Client: The target is Tax1-binding protein 3: MASYTPGESFSTVVECIEVRKLRQGDNLILGFSIGGGIDQDPGQNPYSMDKSDKGVYVTKVALGGPADLAGLKIGDKIMQVNGWDMTMVTHDQARKKLTKKNEEAVRLLVTRKSLQNVVHHAQLC

The starting minibinder is: SSEEEVERFLRRQAEQFMEEKKKSKEPAKFYLLTSKGELEVDDSDNFEDAEEAFRYLMEKLRQ

In silico complex, binder last:
């Protein structure tokens, strides 16, 4: 039996977040880091309610960076990047989809655990 | 200018890394995705202050 704290509940919310990258020469900086991917141990994800979830999730958001300003949060599960699926990719594939040099921004469809009982409809990304 | 924005960003990261390293009983670790790969710093990197950390990050980014 999984334990829980009485009086608390979580819901999954969906957010559409656009991160405009910072440019340093030909290098584009996103300001966040990821964990997960289908080749990773899903039990290492401290944010997942489903410990078999092999999805890609945010592990760090640099304060004041592009991702922080865009509203990305630690623990967000990345579902899509510019319309491309992120739920069935390796860690390296996820990194490459996020860091394409010809893209100045990425539109992220993410899911987020929230203490609120309100479910928001996803905006089209 | 974009160079000014990058410098401001990396100074904040350097300051945060130094604060985390001072406060943490656990290893500090920092890396971020960039179009050239991952920008990485961890507990094995020792800096005297945030300015030294900032210059290290700028140098790695420019490589």
């Amino acid at each position: 039996m999984a334990s829980y704290t009485p009086g608390e509940s979580f819901s999954t919310v969906v957010e559409c977040i656009e991160v405009r990258k910072l440019r340093q020469g030909d290098n584009l900086i996103l300001g966040f880091s990821i964990g997960g991917g289908i080749d990773q141990d899903p039990g290492q994800n401290p944010y997942s309610m489903d410990k078999s979830d092999k999805g890609v999730y945010v592990t760090k958001v640099a304060l004041g960076g592009p991702a922080d300003l865009a509203g990305l949060k630690i623990g967000d599960k990345i579902m899509q990047v510019n319309g491309w699926d992120m739920t069935m990719v390796t860690h390296d594939q996820a990194r490459k989809k996020l860091t394409k040099k010809n893209e100045e921004a990425v539109r992220l469809l993410v899911t987020r655990k929230s203490l609120q009982n309100v479910v928001h409809h996803a905006q089209l990304c | 200018s974009s160079e000014e924005e990058v410098e401001r960003f990396l100074r904040r990261q350097a300051e945060q890394f130094m604060e985390e390293k001072k406060k943490s009983k656990e290893p500090a670790k920092f890396y971020l995705l960039t179009s050239k790969g991952e920008l990485e710093v961890d507990d094995s990197d020792n800096f005297e202050d945030a300015e030294e950390a900032f210059r290290y990050l700028m140098e790695k980014l420019r490589q």

Consultant: All structures and binding effects here are computed predictions, not measurements.

Client: What does V6A+Q16R+N46G do to the binder?

Consultant: In its first helix, V6 rests against target L22, Q24 and I29, and Q16 grazes target L63; loop residue N46 has no stable contact. The predicted effect is neutral. A6 gives up most of the packing, while R16 lies against L63 and hydrogen-bonds to its backbone, so loss and gain may cancel. The starting sequence remains the working design.

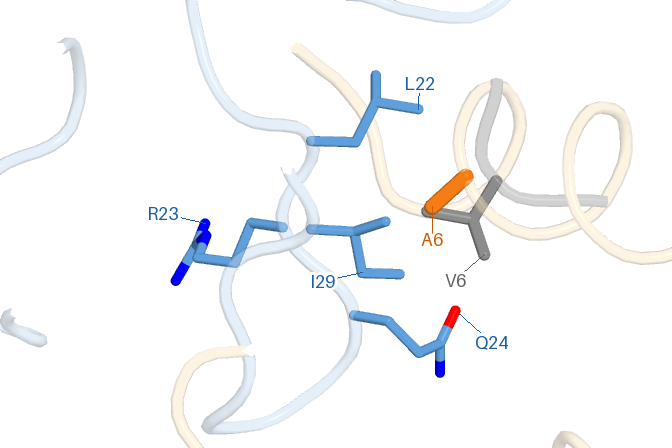
V6A, with the old side chain gray, the new one orange, and target L22, R23, Q24 and I29 blue. Each close-up shows one of several predicted models, with close polar atoms joined by dashes; only those that persist from model to model count as bonds in the text.

Client: What about S35Y?

Consultant: Binder S35, in a loop, hydrogen-bonds to target N27 and L28 through both backbone and side chain, and touches target K101. The predicted effect is negative. The variant cannot be placed reliably, but a ring may be too large where serine's small hydroxyl fits.

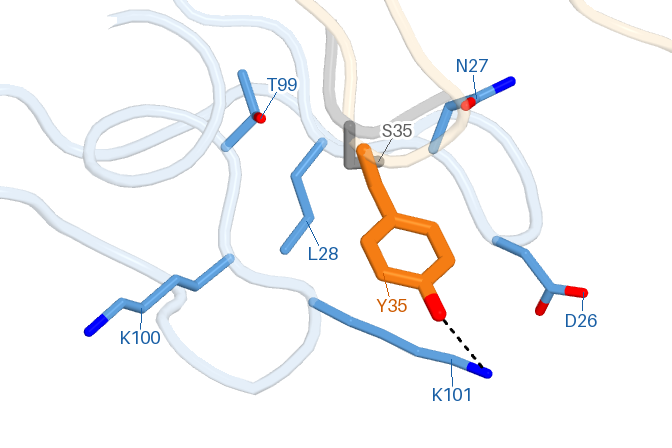
S35Y with target N27, L28 and K101.

Client: And S35D?

Consultant: This removes the same hydroxyl from beside target N27 and L28, and the predicted effect is negative too. The pose is uncertain. Aspartate is fairly small, but probably cannot donate the hydrogen bond to L28's backbone.

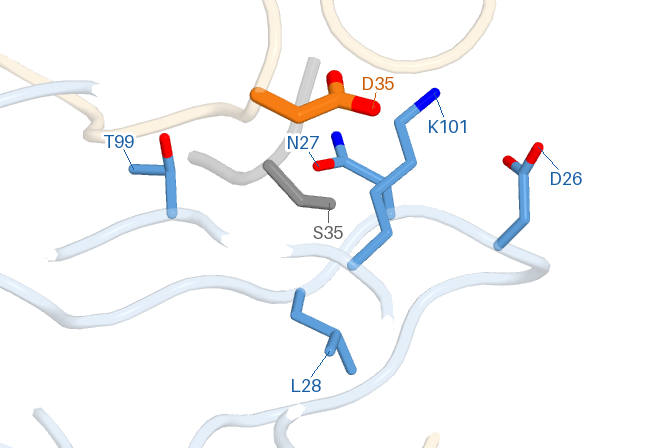
S35D overlaid on the earlier pose, with target D26, N27 and L28.

Client: How does S35W fare?

Consultant: Tryptophan replaces the serine bonded to target N27 and L28, with a negative predicted effect. No dependable pose emerges; bulk is again a plausible cause.

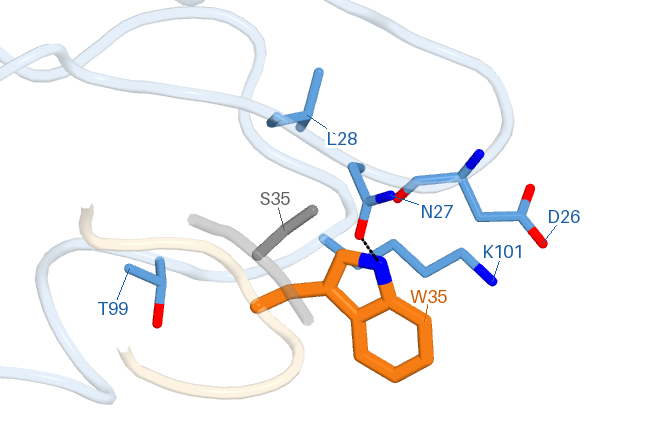
S35W with target N27, L28 and T99.

Client: What happens with F9H?

Consultant: From the binder's first helix, F9 contacts target L22, I29, A62, G65 and P66. The prediction is negative. Histidine's contacts are unresolved, though its polar ring may suit this largely nonpolar patch poorly.

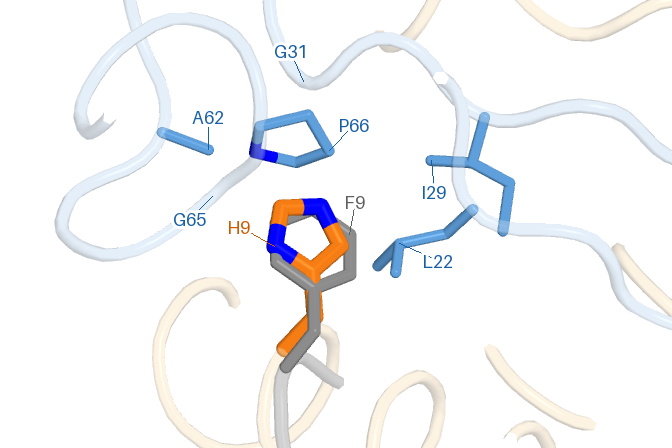
F9H with target L22, I29, A62 and P66.

Client: And Q16M?

Consultant: Binder Q16 only brushes target L63, and the predicted effect is neutral. M16 settles against L63, but binder L33 loses packing with target I34, and binder S35 with target L28 and K101, perhaps offsetting the gain.

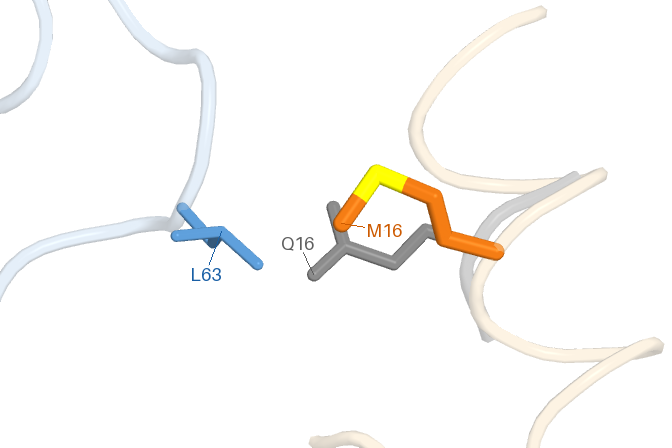
Q16M with target L63, the old binder overlaid on the new pose.

Client: What about Q16V+L32H+T34G?

Consultant: Besides Q16 near target L63, this changes the binder's first strand, where L32 contacts target G31, F32 and A62, and T34 hydrogen-bonds to target N27. The predicted effect is strongly negative, with no trustworthy pose. Histidine may disrupt nonpolar packing and glycine may loosen the strand, but no replacement can be singled out.

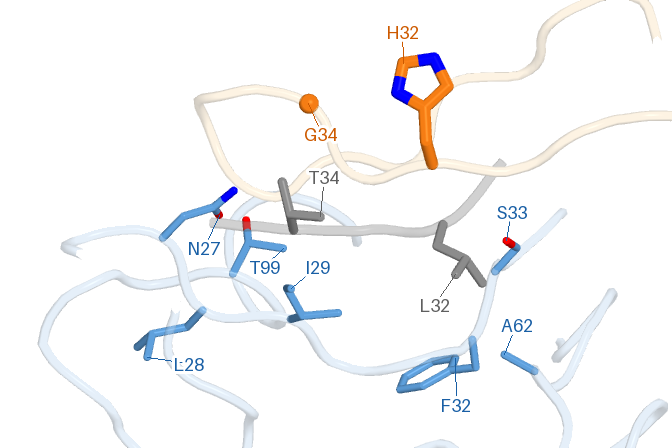
L32H+T34G overlaid on the earlier pose, with target N27, F32 and A62.

Client: How about F9Y+Q13Y+F30Y?

Consultant: Binder F9 covers the patch around target I29 and A62, Q13 hydrogen-bonds to target L63's backbone, and strand residue F30 skims target K60. Together the replacements have a negative predicted effect. Added hydroxyls or bulk might interfere, but without a reliable pose the cause stays open.

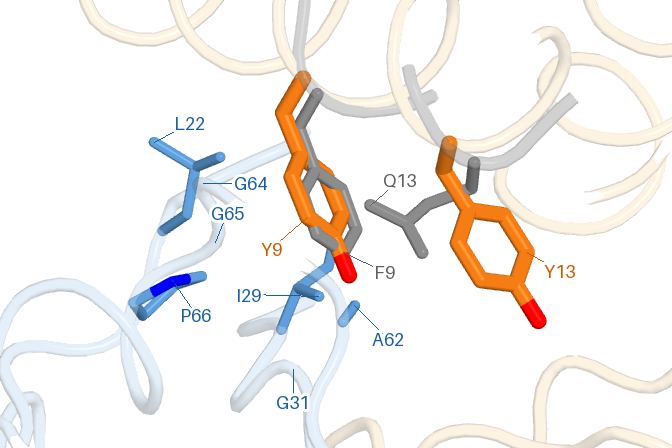
F9Y+Q13Y with target L22, I29, A62 and G65.

Client: What does K36N do?

Consultant: Binder loop residue K36 forms a salt bridge with target D26, and touches target N27 while bonding to it through the backbone. The predicted effect is strongly positive. N36 keeps the N27 contacts and hydrogen-bonds to target D26 and K101, while binder L33 gains packing with target F32. A neutral amide probably suits both charged neighbors, whereas lysine could repel K101. This becomes the working design.

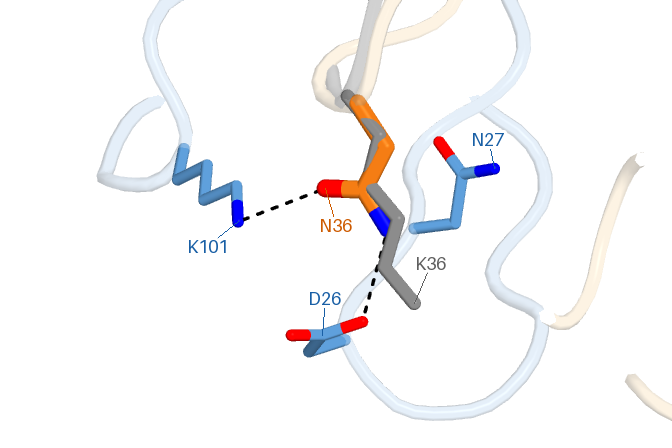
K36N with target D26, N27 and K101.

Client: And S35T on that background?

Consultant: Binder S35 bonds to target N27 and L28 and sits against target T99 and K101. The predicted effect is negative, so serine stays. T35 preserves all those contacts, and they do not explain the result. Elsewhere, binder L33 trades target L98 for S33.

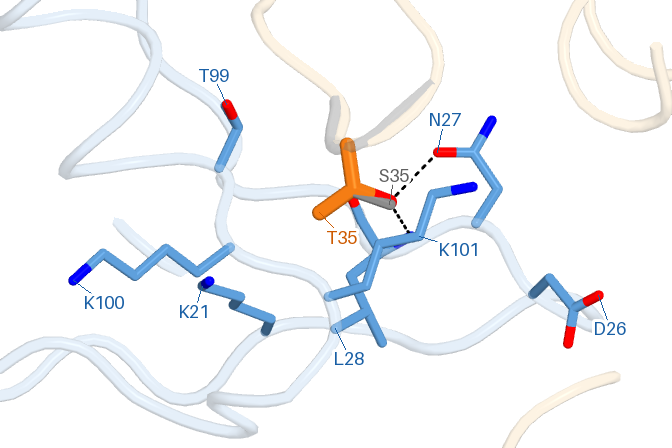
S35T with target N27, L28, T99 and K101.

Client: What about Y31E+L32M+S35T?

Consultant: On the binder's strand, Y31 touches target S33 and bonds to it through the backbone, and L32 meets target G31, F32 and A62; S35 holds the loop contacts just described. Here the predicted effect is positive, and all three enter the working design. E31 adds contact with target K60, M32 exchanges A62 for target I29, and T35 keeps serine's partners. Since S35T alone is unfavorable, the gain probably involves the other two, perhaps through charge attraction or methionine's flexible packing.

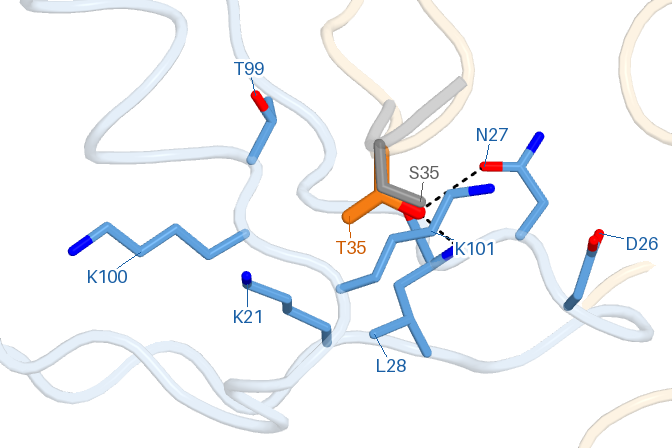
S35T with target D26, N27, L28 and K101.

Client: How does L61A fare?

Consultant: In the binder's second helix, L61 leans on target Q24 and I29, and its backbone bonds to target N27. The prediction is essentially unchanged, and leucine stays. A61 retains only the backbone bond, suggesting that this side chain's packing is dispensable.

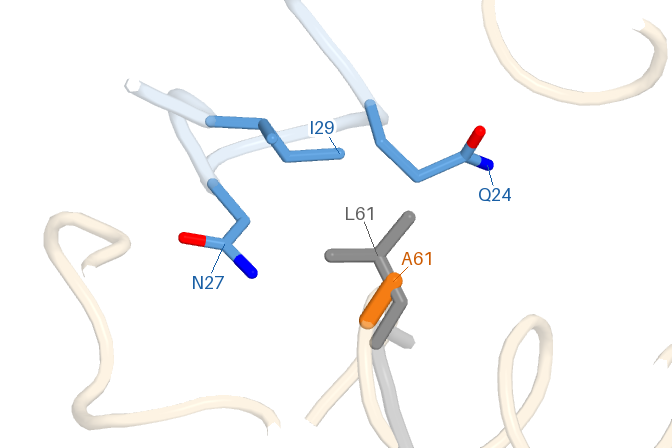
L61A with target Q24, N27 and I29.

Client: And Q16R alone?

Consultant: Binder Q16 now rests against target L63. The predicted effect is neutral, so it is not adopted. R16 adds a hydrogen bond to L63's backbone, possibly worth no more than the cost of ordering a long side chain.

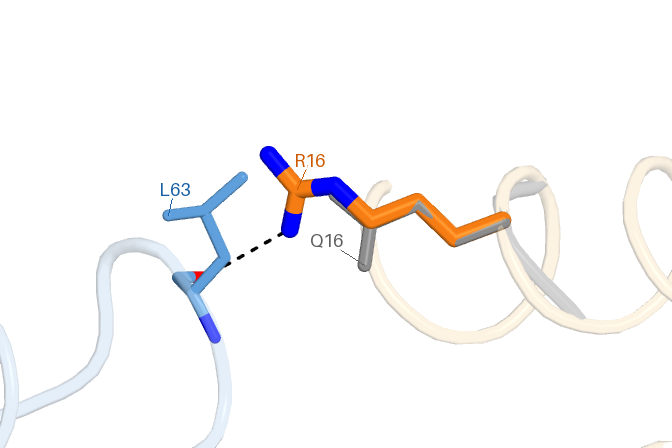
Q16R with target L63.

Client: What happens with S2V+E31D+L61M?

Consultant: Binder S2, in the first helix, hydrogen-bonds to target R23's backbone; E31 touches target S33 and K60, and L61 target Q24 and I29. The predicted effect is strongly negative. V2 merely touches R23, D31 trades its packing for a K60 salt bridge, and M61 keeps packing but loses the backbone bond to target N27. The lost hydrogen bonds may outweigh the salt bridge, though the replacements cannot be separated.

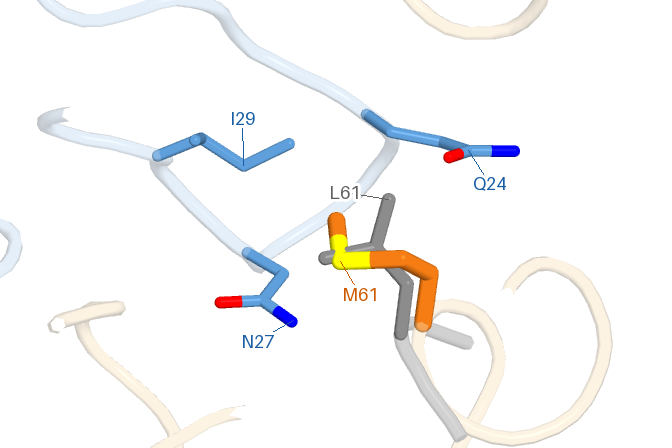
L61M with target Q24, N27 and I29.

Client: What about E59K?

Consultant: E59, in the binder's second helix, has no lasting target contact. Reversing its charge is neutral in the prediction, probably because K59 has none either. The working design stands.

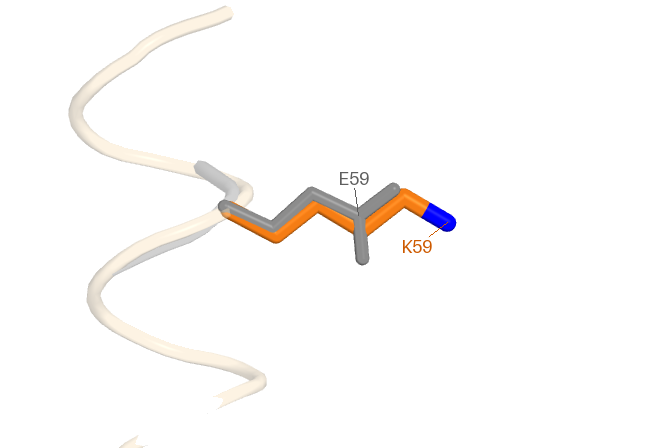
E59K, with no target residue near enough to draw.

Client: And E3D+M32Q+T35Q?

Consultant: Binder E3, in the first helix, grazes target R23, Q24 and G25; M32 lies against target I29, G31 and F32; T35 bonds to target N27 and L28. The predicted effect is strongly negative, and the complex cannot be modelled reliably. Glutamine may be too polar at 32 or too long at 35.

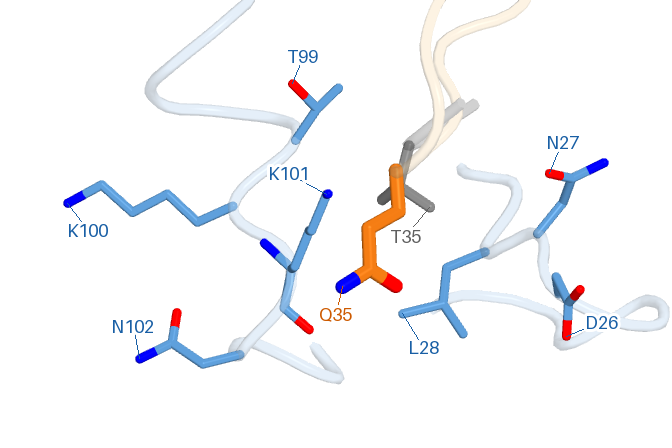
T35Q with target N27, L28, T99 and K101.

Client: What does E5D do?

Consultant: E5, in the binder's first helix, touches target L22. The predicted effect is neutral, and glutamate stays. D5 still reaches L22, so the extra length seems unnecessary.

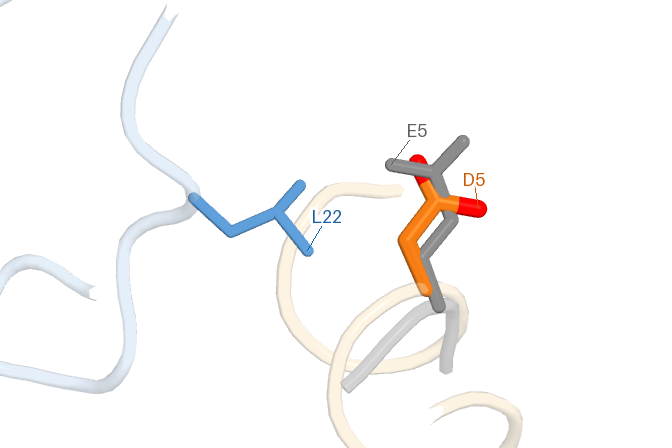
E5D with target L22.

Client: How about Q13N?

Consultant: From the same helix, Q13 hydrogen-bonds to target L63's backbone. The predicted effect is positive, and N13 joins the working design. It keeps that bond and also nestles against L63, while binder F30 gains contact with target A62, and binder L33 with target S33. The shorter amide may allow a closer fit.

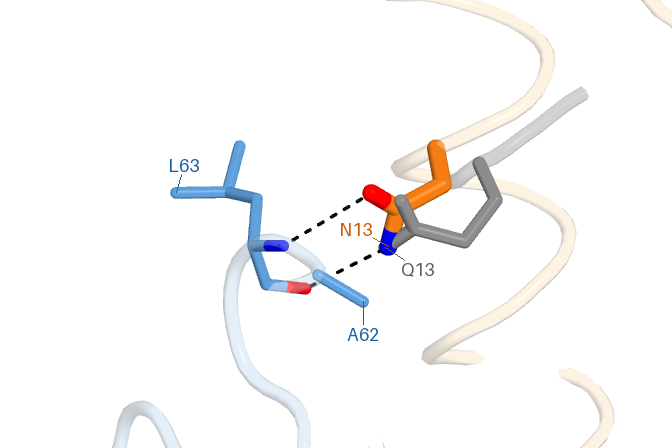
Q13N with target A62 and L63.

Client: And E3D alone?

Consultant: Binder E3 lightly brushes target R23, Q24 and G25. With a neutral predicted effect, the replacement is not kept. D3 only grazes Q24. This suggests that the glutamines, singly or together, drive the loss with E3D+M32Q+T35Q.

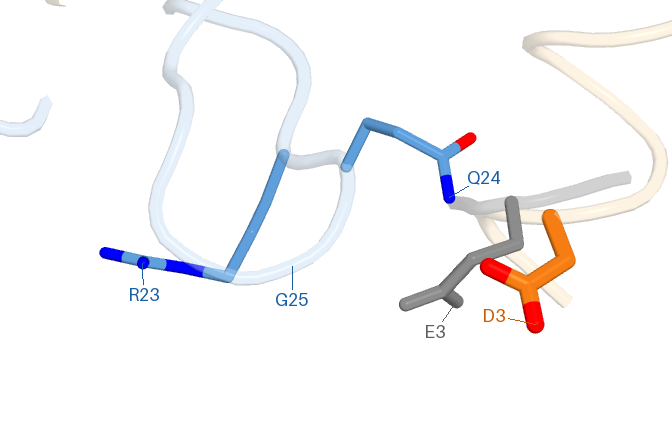
E3D with target R23, Q24 and G25.

Client: Which design comes out best?

Consultant: The one carrying Q13N+Y31E+L32M+S35T+K36N. Its interface is confidently modelled, and the predicted effect relative to the start is strongly positive. Its sequence is: SSEEEVERFLRRNAEQFMEEKKKSKEPAKFEMLTTNGELEVDDSDNFEDAEEAFRYLMEKLRQ

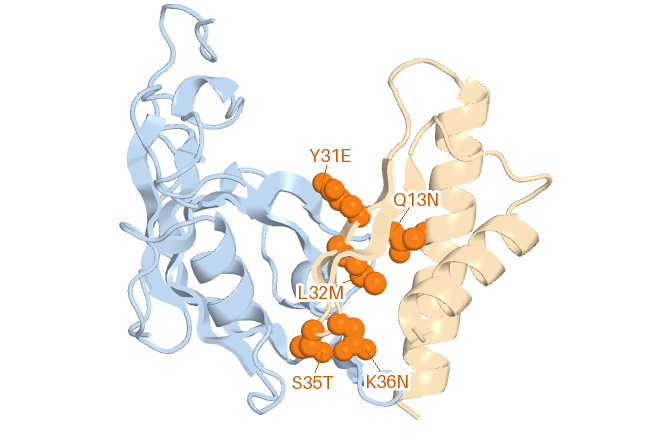
The final complex, with the target pale blue, the binder pale orange and side chains differing from the start as orange spheres.

Client: What does this target want from a binder?

Consultant: The predictions favor a binder strand whose L33 backbone pairs with target L30 and F32, with a nonpolar side chain at binder position 32. E31 and M32 are favored as part of a combination. In the following loop, they favor a small hydroxyl side chain at 35, bonding to target N27 and L28, and asparagine at 36, bridging target D26 and K101. On the binder's first helix, they favor phenylalanine at 9 near target A62 and a short amide at 13 against target L63.

They disfavor bulky or acidic residues at binder position 35, histidine at 9 and, judging only from combinations, polar residues at 32. The replacements tried singly at 3, 5, 16, 59 and 61 make little predicted difference.